# Tuning a minibinder against HypA

The target is HypA from Bacillota, a hydrogenase maturation factor. Its site pairs the edge of a β-sheet with the face of a neighboring helix.

Target sequence: MHEYPITEQIIKIAGDHCRKAHGSKVTKVSLVIGDYSGYVGESVQMYFDIISQDTICEGALVDITHVKPKLRCAKCGELFEKKPMTFDCPKCDGQGEPTEIGKEFYIESIEIE

Starting binder, 76 residues: QEEEEREPLPYMHYYEDEEGNLIVTIAYAEIRIRRGRRIIGFEQVVIPNGEASEEAKRLVEERLREARERGRRLLQ

Folding the sequences together gives this model.
């Protein structure tokens, strides 16, 4: 299950930073997960709840912001949201090309006490 | 009086992913909220192929500089 290792790393990073800030507990972890990241937020939440037990992150709320993918038109350069079943530029007759927008997976913030 | 322990930011955490990228996670801001709770904001830099080159060092230092400025604005 590929969300397990990345969730384990999230818990390590959040805990390490909480300790460096002299906090006693991580109470919330806010994540940004793109729709094209290859990770499912519900699975990340599930593994977080399991793996965080007996850690400084135990019981923390996981808050996930999803990012929709965007294309950039190869002809005019317009950046636009990827719609299903099409690569058509909304401004011209060009075709959109993939960008990195929508592939995010990172910690945006944590809340500690 | 030594005040350095009171301003621990930015912190950096490093790891290498399975594709060989060096992932640098930077804690750049700490915002105090109610009931003794704090929010720590993060930035991430991905360095392809995990190499500690001079270019990678410059990228990390630039991201640290930007993170410090972003954190300053959040503390208003």
């Amino acid at each position: 299950m590929h969300e397990y290792p990345i969730t384990e790393q999230i818990i390590k990073i959040a805990g390490d930073h909480c300790r460096k800030a002299h906090g006693s507990k991580v109470t919330k972890v806010s994540l940004v997960i793109g729709d094209y990241s290859g990770y499912v937020g519900e699975s990340v939440q599930m593994y977080f709840d399991i793996i965080s037990q007996d850690t400084i992150c135990e019981g923390a709320l996981v808050d996930i912001t999803h990012v929709k993918p965007k294309l950039r038109c190869a002809k005019c350069g317009e950046l636009f949201e990827k719609k299903p079943m099409t690569f058509d530029c909304p401004k011209c007759d060009g075709q959109g090309e993939p960008t990195e927008i929508g592939k995010e997976f990172y910690i945006e913030s944590i809340e500690i006490e | 009086q030594e005040e350095e322990e009171r301003e621990p930011l930015p912190y950096m955490h490093y790891y290498e992913d399975e594709e060989g990228n060096l992932i640098v996670t930077i804690a750049y801001a700490e915002i105090r909220i109610r009931r003794g709770r704090r929010i720590i904001g993060f930035e991430q830099v991905v360095i392809p192929n995990g190499e500690a080159s001079e270019e990678a060092k410059r990228l990390v230092e630039e991201r640290l500089r930007e993170a410090r400025e972003r954190g300053r604005r959040l503390l208003q």

Every structure and every change in binding described here comes from a computer model judging predicted interfaces, not from measurement. Mutations are always in the binder, and each mutant is compared with the parent, the best design so far.

## The helix face and the sheet edge

What does T25Q do in the binder's second strand?

Result: The calculation disfavors it. T25 rests against target I13, and the mutant has no reliably predicted pose. Glutamine may be too long here, and it suits a strand less well than β-branched threonine.

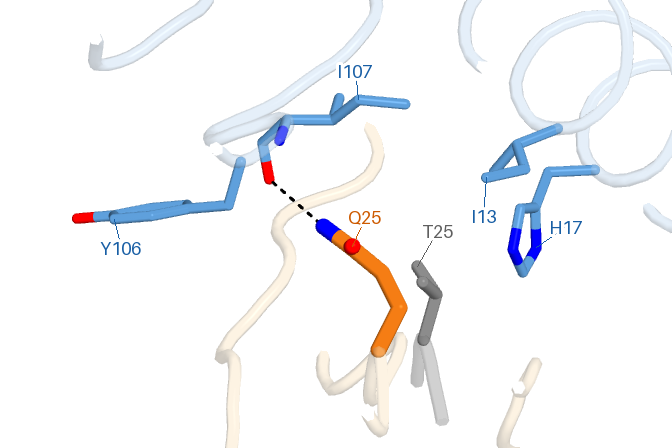
T25Q near target I13, H17, Y106 and I107, with the old side chain gray, the new one orange and target residues blue. Dashes in these pictures mark polar contacts in a single prediction; the description keeps to bonds found in a majority of the models.

How do G36H in a loop and F42M in the third strand fare together?

Result: The pair is strongly disfavored. G36 grazes target I112 and E113, while F42 lies against target H17 and I107 through I110, pairing backbones with E108. The model cannot place the mutant with confidence, and either mutation could be responsible.

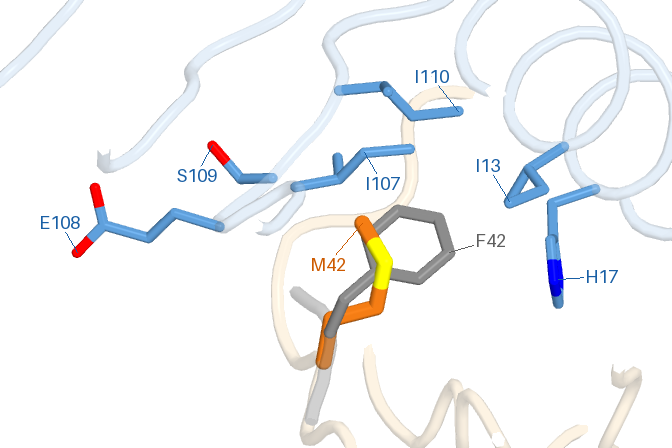
F42M laid onto the parent's pose, among target I13, H17 and I107 through I110.

What follows when R37D reverses a charge in the third strand?

Result: It is heavily disfavored by the calculation. R37 forms salt bridges with target E111 and E113. Aspartate would probably repel both, and no dependable pose emerges.

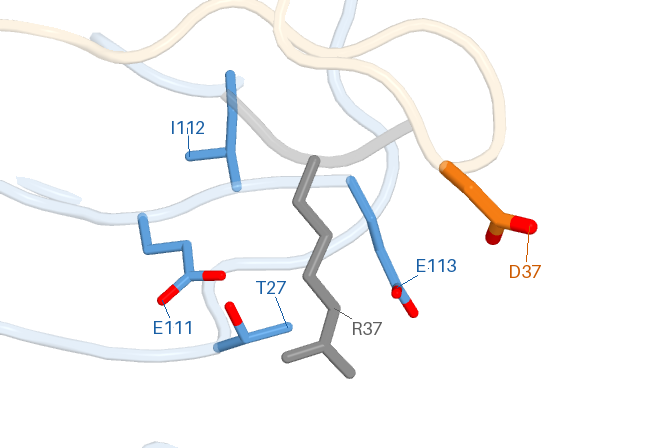
R37D overlaid on the parent's pose, beside target E111, I112 and E113.

How does the first strand take Y15E?

Result: This mutant is strongly disfavored. Y15 leans on Q9 and I13 of the target helix. With glutamate the pose becomes uncertain, plausibly because a charge is a poor cover for isoleucine.

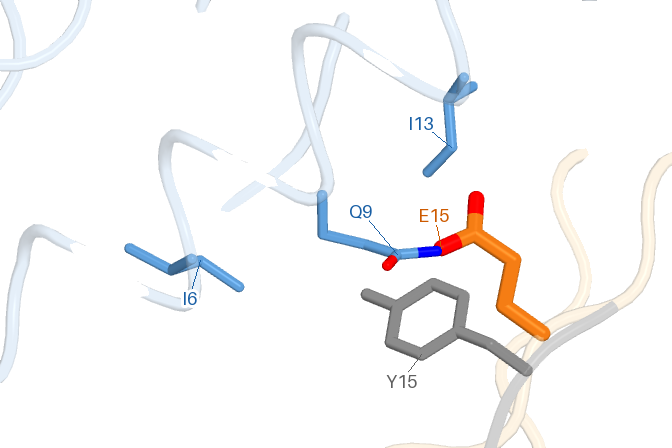
Y15E superimposed on the parent's pose, with target I6, Q9 and I13.

What is the effect of R38L in the third strand?

Result: The calculation disfavors it sharply. R38 pairs backbones with target I112 and hydrogen-bonds to the backbone of target A21. Leucine's side chain cannot donate that second bond, which may be why no convincing complex is found.

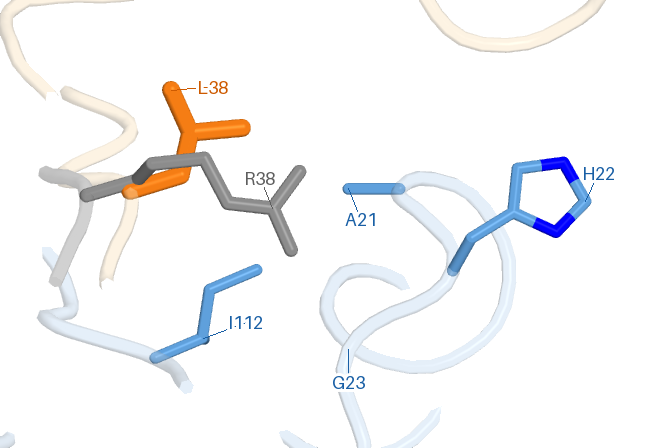
R38L near target A21, H22, G23 and I112.

What about Y15N, which is polar but uncharged?

Result: It is disfavored by a wide margin. The pose is again unresolved. Short, polar asparagine probably cannot cover target I13 as tyrosine does, so charge is unlikely to be the only issue here.

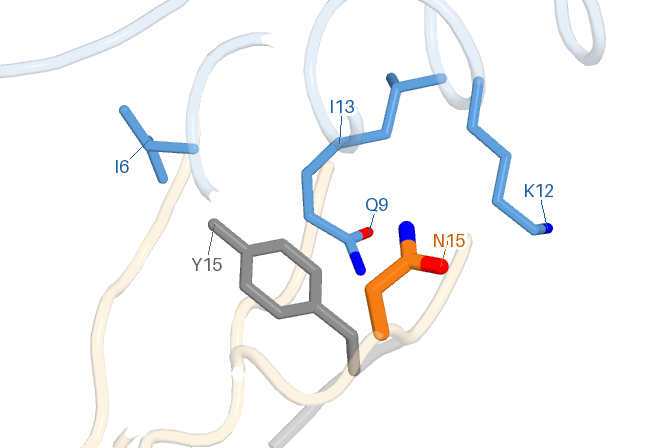
Y15N facing target I6, Q9, K12 and I13.

And Y15L, which is aliphatic?

Result: The calculation has no clear preference, so the parent stays. Leucine keeps the contacts with target Q9 and I13 and adds K12. Together, the substitutions suggest that nonpolar bulk matters here more than the ring itself.

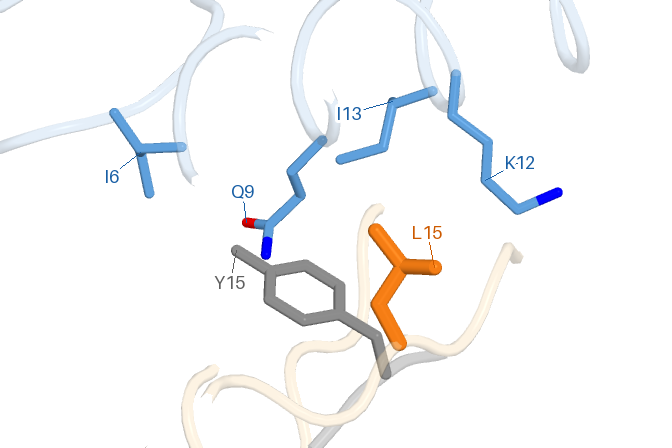
Y15L beside target I6, Q9, K12 and I13.

## Along the paired strands

How do Y11V in the first strand and R37V in the third combine?

Result: They are strongly disfavored. In the parent, Y11 touches target K20 and R37 bridges target E111 and E113; the mutant has no trustworthy pose. Valine cannot form salt bridges, though losing the tyrosine may also contribute.

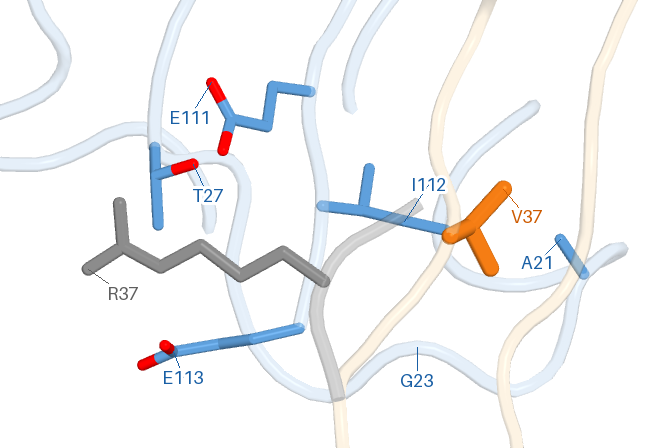
R37V set onto the parent's pose, near target E111, I112 and E113.

What does F42N do by itself?

Result: The calculation heavily disfavors it. The parent's ring lies among target H17, I107 and I110, whereas the mutant's placement is unclear. An amide would likely shed water here without gaining comparable packing.

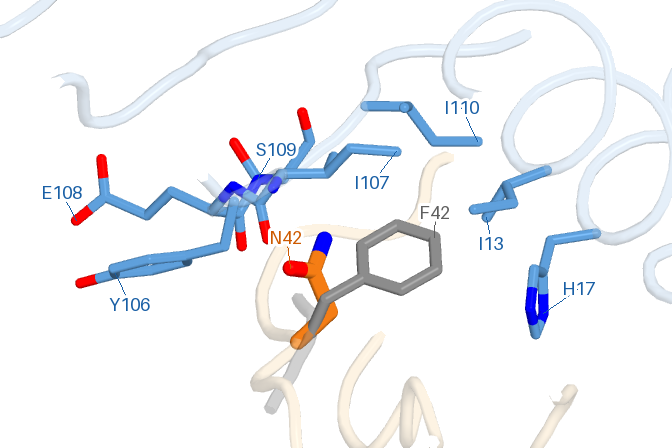
F42N on the parent's pose, with target I13, H17 and Y106 through I110.

What happens with I39L and F42V, both in the third strand?

Result: The combination is disfavored. I39 normally contacts target E111, and the mutant cannot be placed reliably. Valine may fill too little of the space beside target I110, but its effect cannot be separated from leucine's.

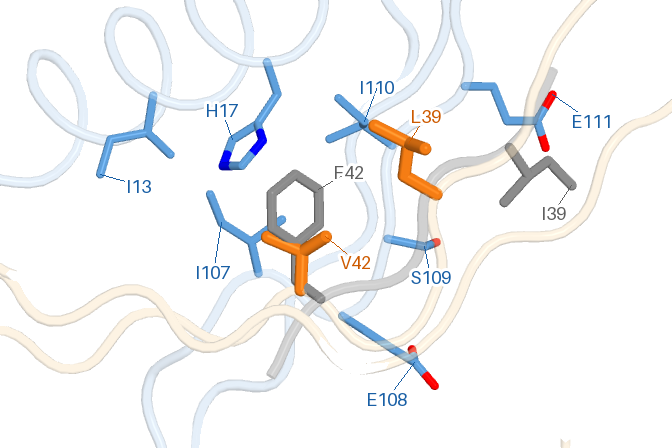
F42V and I39L with target I13, H17 and I107 through E111.

How does the loop respond to G36F?

Result: This mutation is sharply disfavored. Glycine only brushes target I112 and E113, so lost contacts hardly explain the lack of a firm pose. The loop may need glycine's unusual backbone angles, or lack room for a ring.

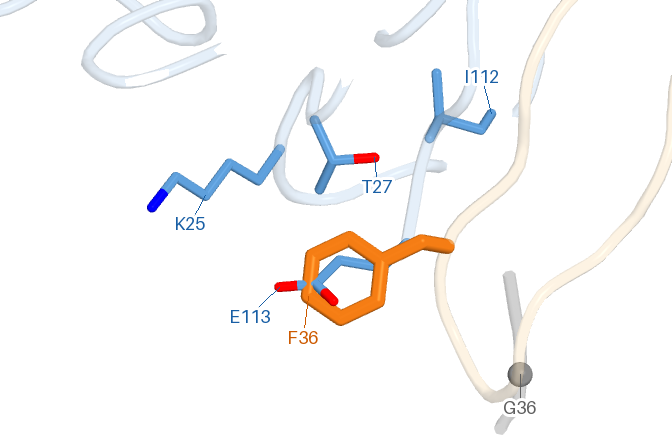
G36F overlaid on the parent's pose, near target K25, T27, I112 and E113.

What comes of pairing R37S with F42L?

Result: The calculation strongly disfavors the pair. No pose is dependable. Serine cannot reproduce the salt bridges to target E111 and E113, which could suffice as an explanation and leaves leucine's fit against target I110 undecided.

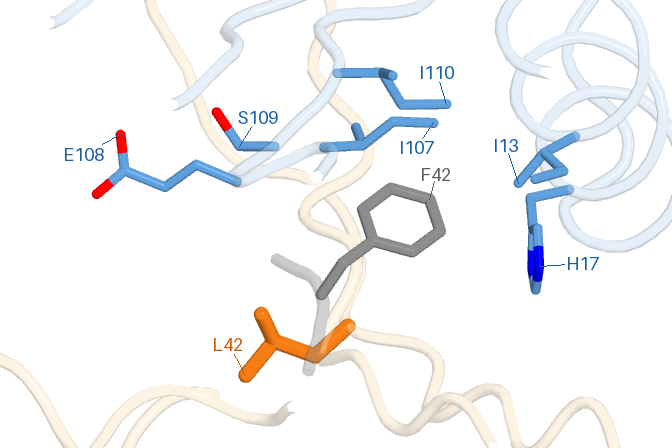
F42L laid over the parent's pose, among target I13, H17, I107 and I110.

How does F42I fare alone?

Result: It is favored by the calculation and becomes the parent. Isoleucine keeps the backbone bond to target E108 and touches H17, I107 and I110, giving up packing on E108 and S109. Binder T25 gains a hydrogen bond to target H17, while binder A27 loses contact with it. A β-branched hydrophobe may steady the strand while still filling the nonpolar patch.

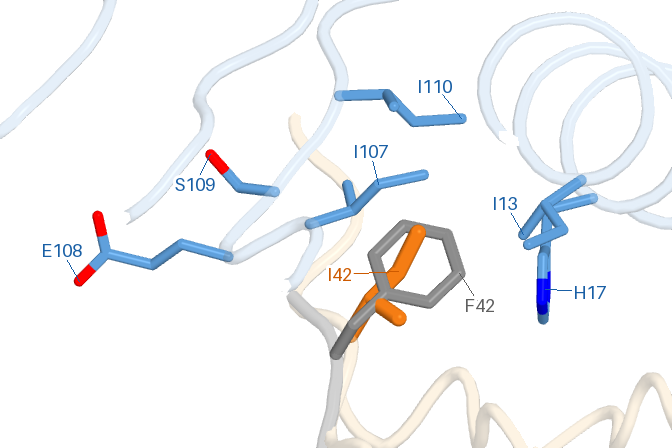
F42I among target I13, H17 and I107 through I110.

## Across the helix and the adjoining strand

What do H13F in the first strand and V46T in the third do together?

Result: The calculation favors them, and both are carried forward. Binder H13 touches target I13, D16 and H17, hydrogen-bonding to D16; F13 instead lies across target D16, H17 and K20. Binder Y15 takes up a bond to target D16 and shifts from target Q9 to K12. Binder E7 reaches target K20, and binder I42 leaves target I107. Position 46 makes no lasting contact in either form, so H13F is the likelier cause, though no mutant isolates it.

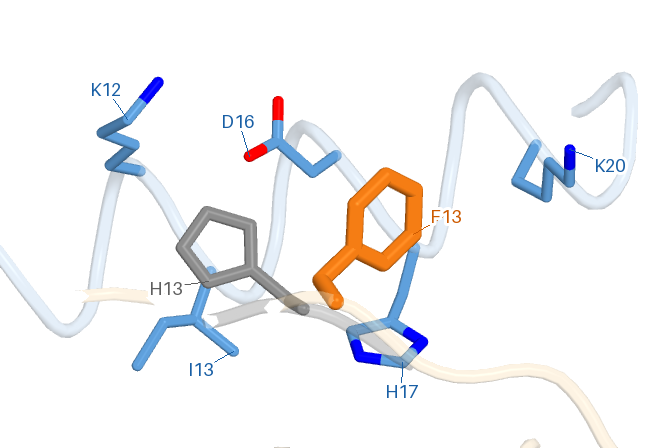
H13F against target K12, I13, D16, H17 and K20.

What does G41Y do to the third strand?

Result: It is favored and joins the parent. Glycine scarcely reaches target E108 and S109, whereas tyrosine settles against S109. The gain may reflect both added packing and tyrosine's greater preference for strands.

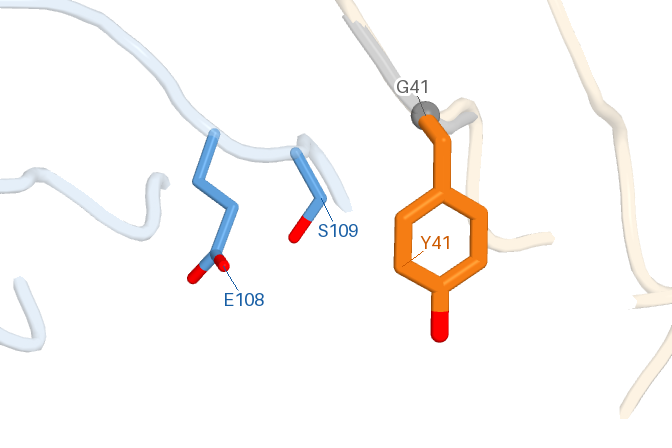
G41Y beside target E108 and S109.

How do E5K in a loop and F13S in the first strand fare?

Result: This mutant is disfavored by the calculation. K5 only skims target H22, which E5 lies against. S13 hydrogen-bonds to target D16 and touches H17, but misses K20. Binder E7 loses its salt bridge to target K20, and binder Y11 its packing and hydrogen bond with target H17. New contacts, from the binder's M12 backbone to target K20 and binder Y15 to target Q9, apparently do not compensate. Either mutation could contribute.

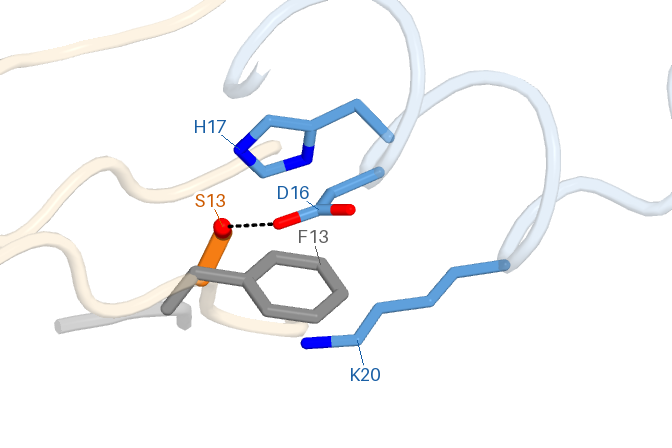
F13S near target D16, H17 and K20.

What changes with R38K and I42M in the third strand?

Result: The pair is neither favored nor disfavored, and the parent is kept. Lysine preserves arginine's bonds to target A21 and I112. Methionine retains isoleucine's contacts and adds target I107 and S109. Both seem tolerated, although opposing effects could cancel.

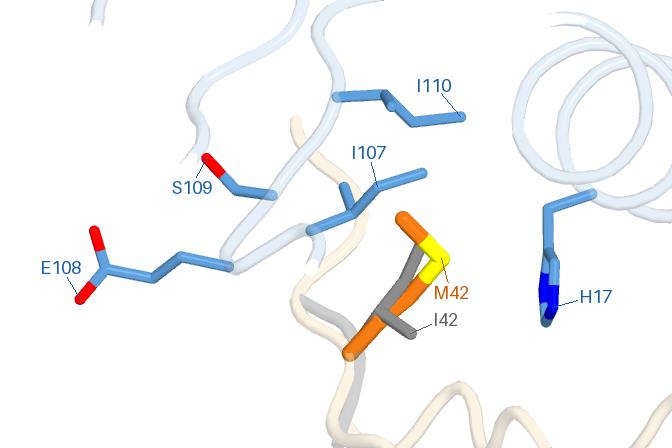
I42M among target H17 and I107 through I110.

How does that strand take R37P?

Result: The calculation disfavors it heavily. The model finds no reliable complex. Proline cannot form salt bridges with target E111 and E113, and probably distorts the strand as well.

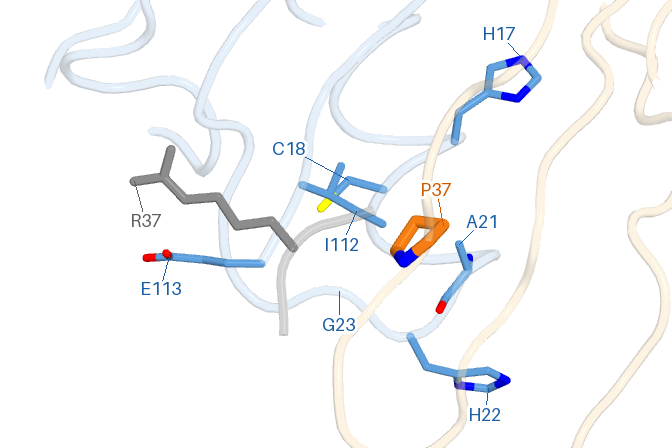
R37P placed on the parent's pose, near target A21, H22, I112 and E113.

## The whole interface

The best design carries H13F, G41Y, F42I and V46T. The calculation strongly favors it over the start and predicts its interface with confidence.

Final sequence: QEEEEREPLPYMFYYEDEEGNLIVTIAYAEIRIRRGRRIIYIEQVTIPNGEASEEAKRLVEERLREARERGRRLLQ

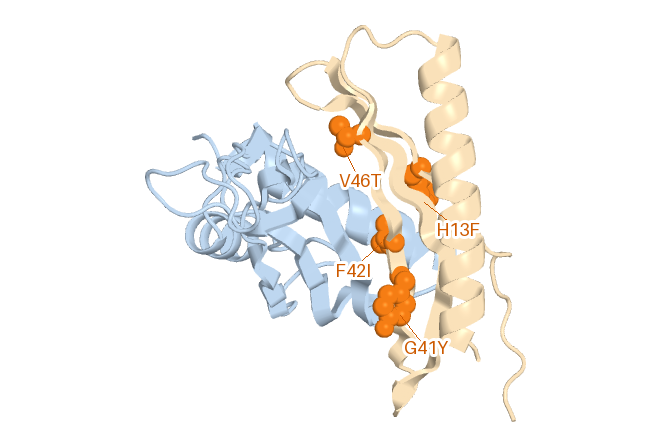
The final complex, with the target pale blue, the binder pale orange and side chains that differ from the start as orange spheres.

The predictions favor a binder strand that extends HypA's sheet, with positions 38, 40 and 42 pairing backbones with target I112, I110 and E108. Along it they favor arginine at 37 for target E111 and E113, a long hydrogen-bond donor at 38 for target A21, tyrosine at 41 over target S109, and a hydrophobe at 42, where isoleucine beats phenylalanine and methionine appears acceptable.

Against the target helix, they favor tyrosine or leucine at binder position 15, compact threonine at 25 and probably phenylalanine at 13. The model argues against removing the positive charge at 37, putting leucine at 38, lengthening 25 to glutamine, or placing small polar or acidic side chains on the nonpolar patches met by 15 and 42. Each glycine needs its own judgment: an aromatic ring is favored at strand position 41 but strongly disfavored at loop position 36.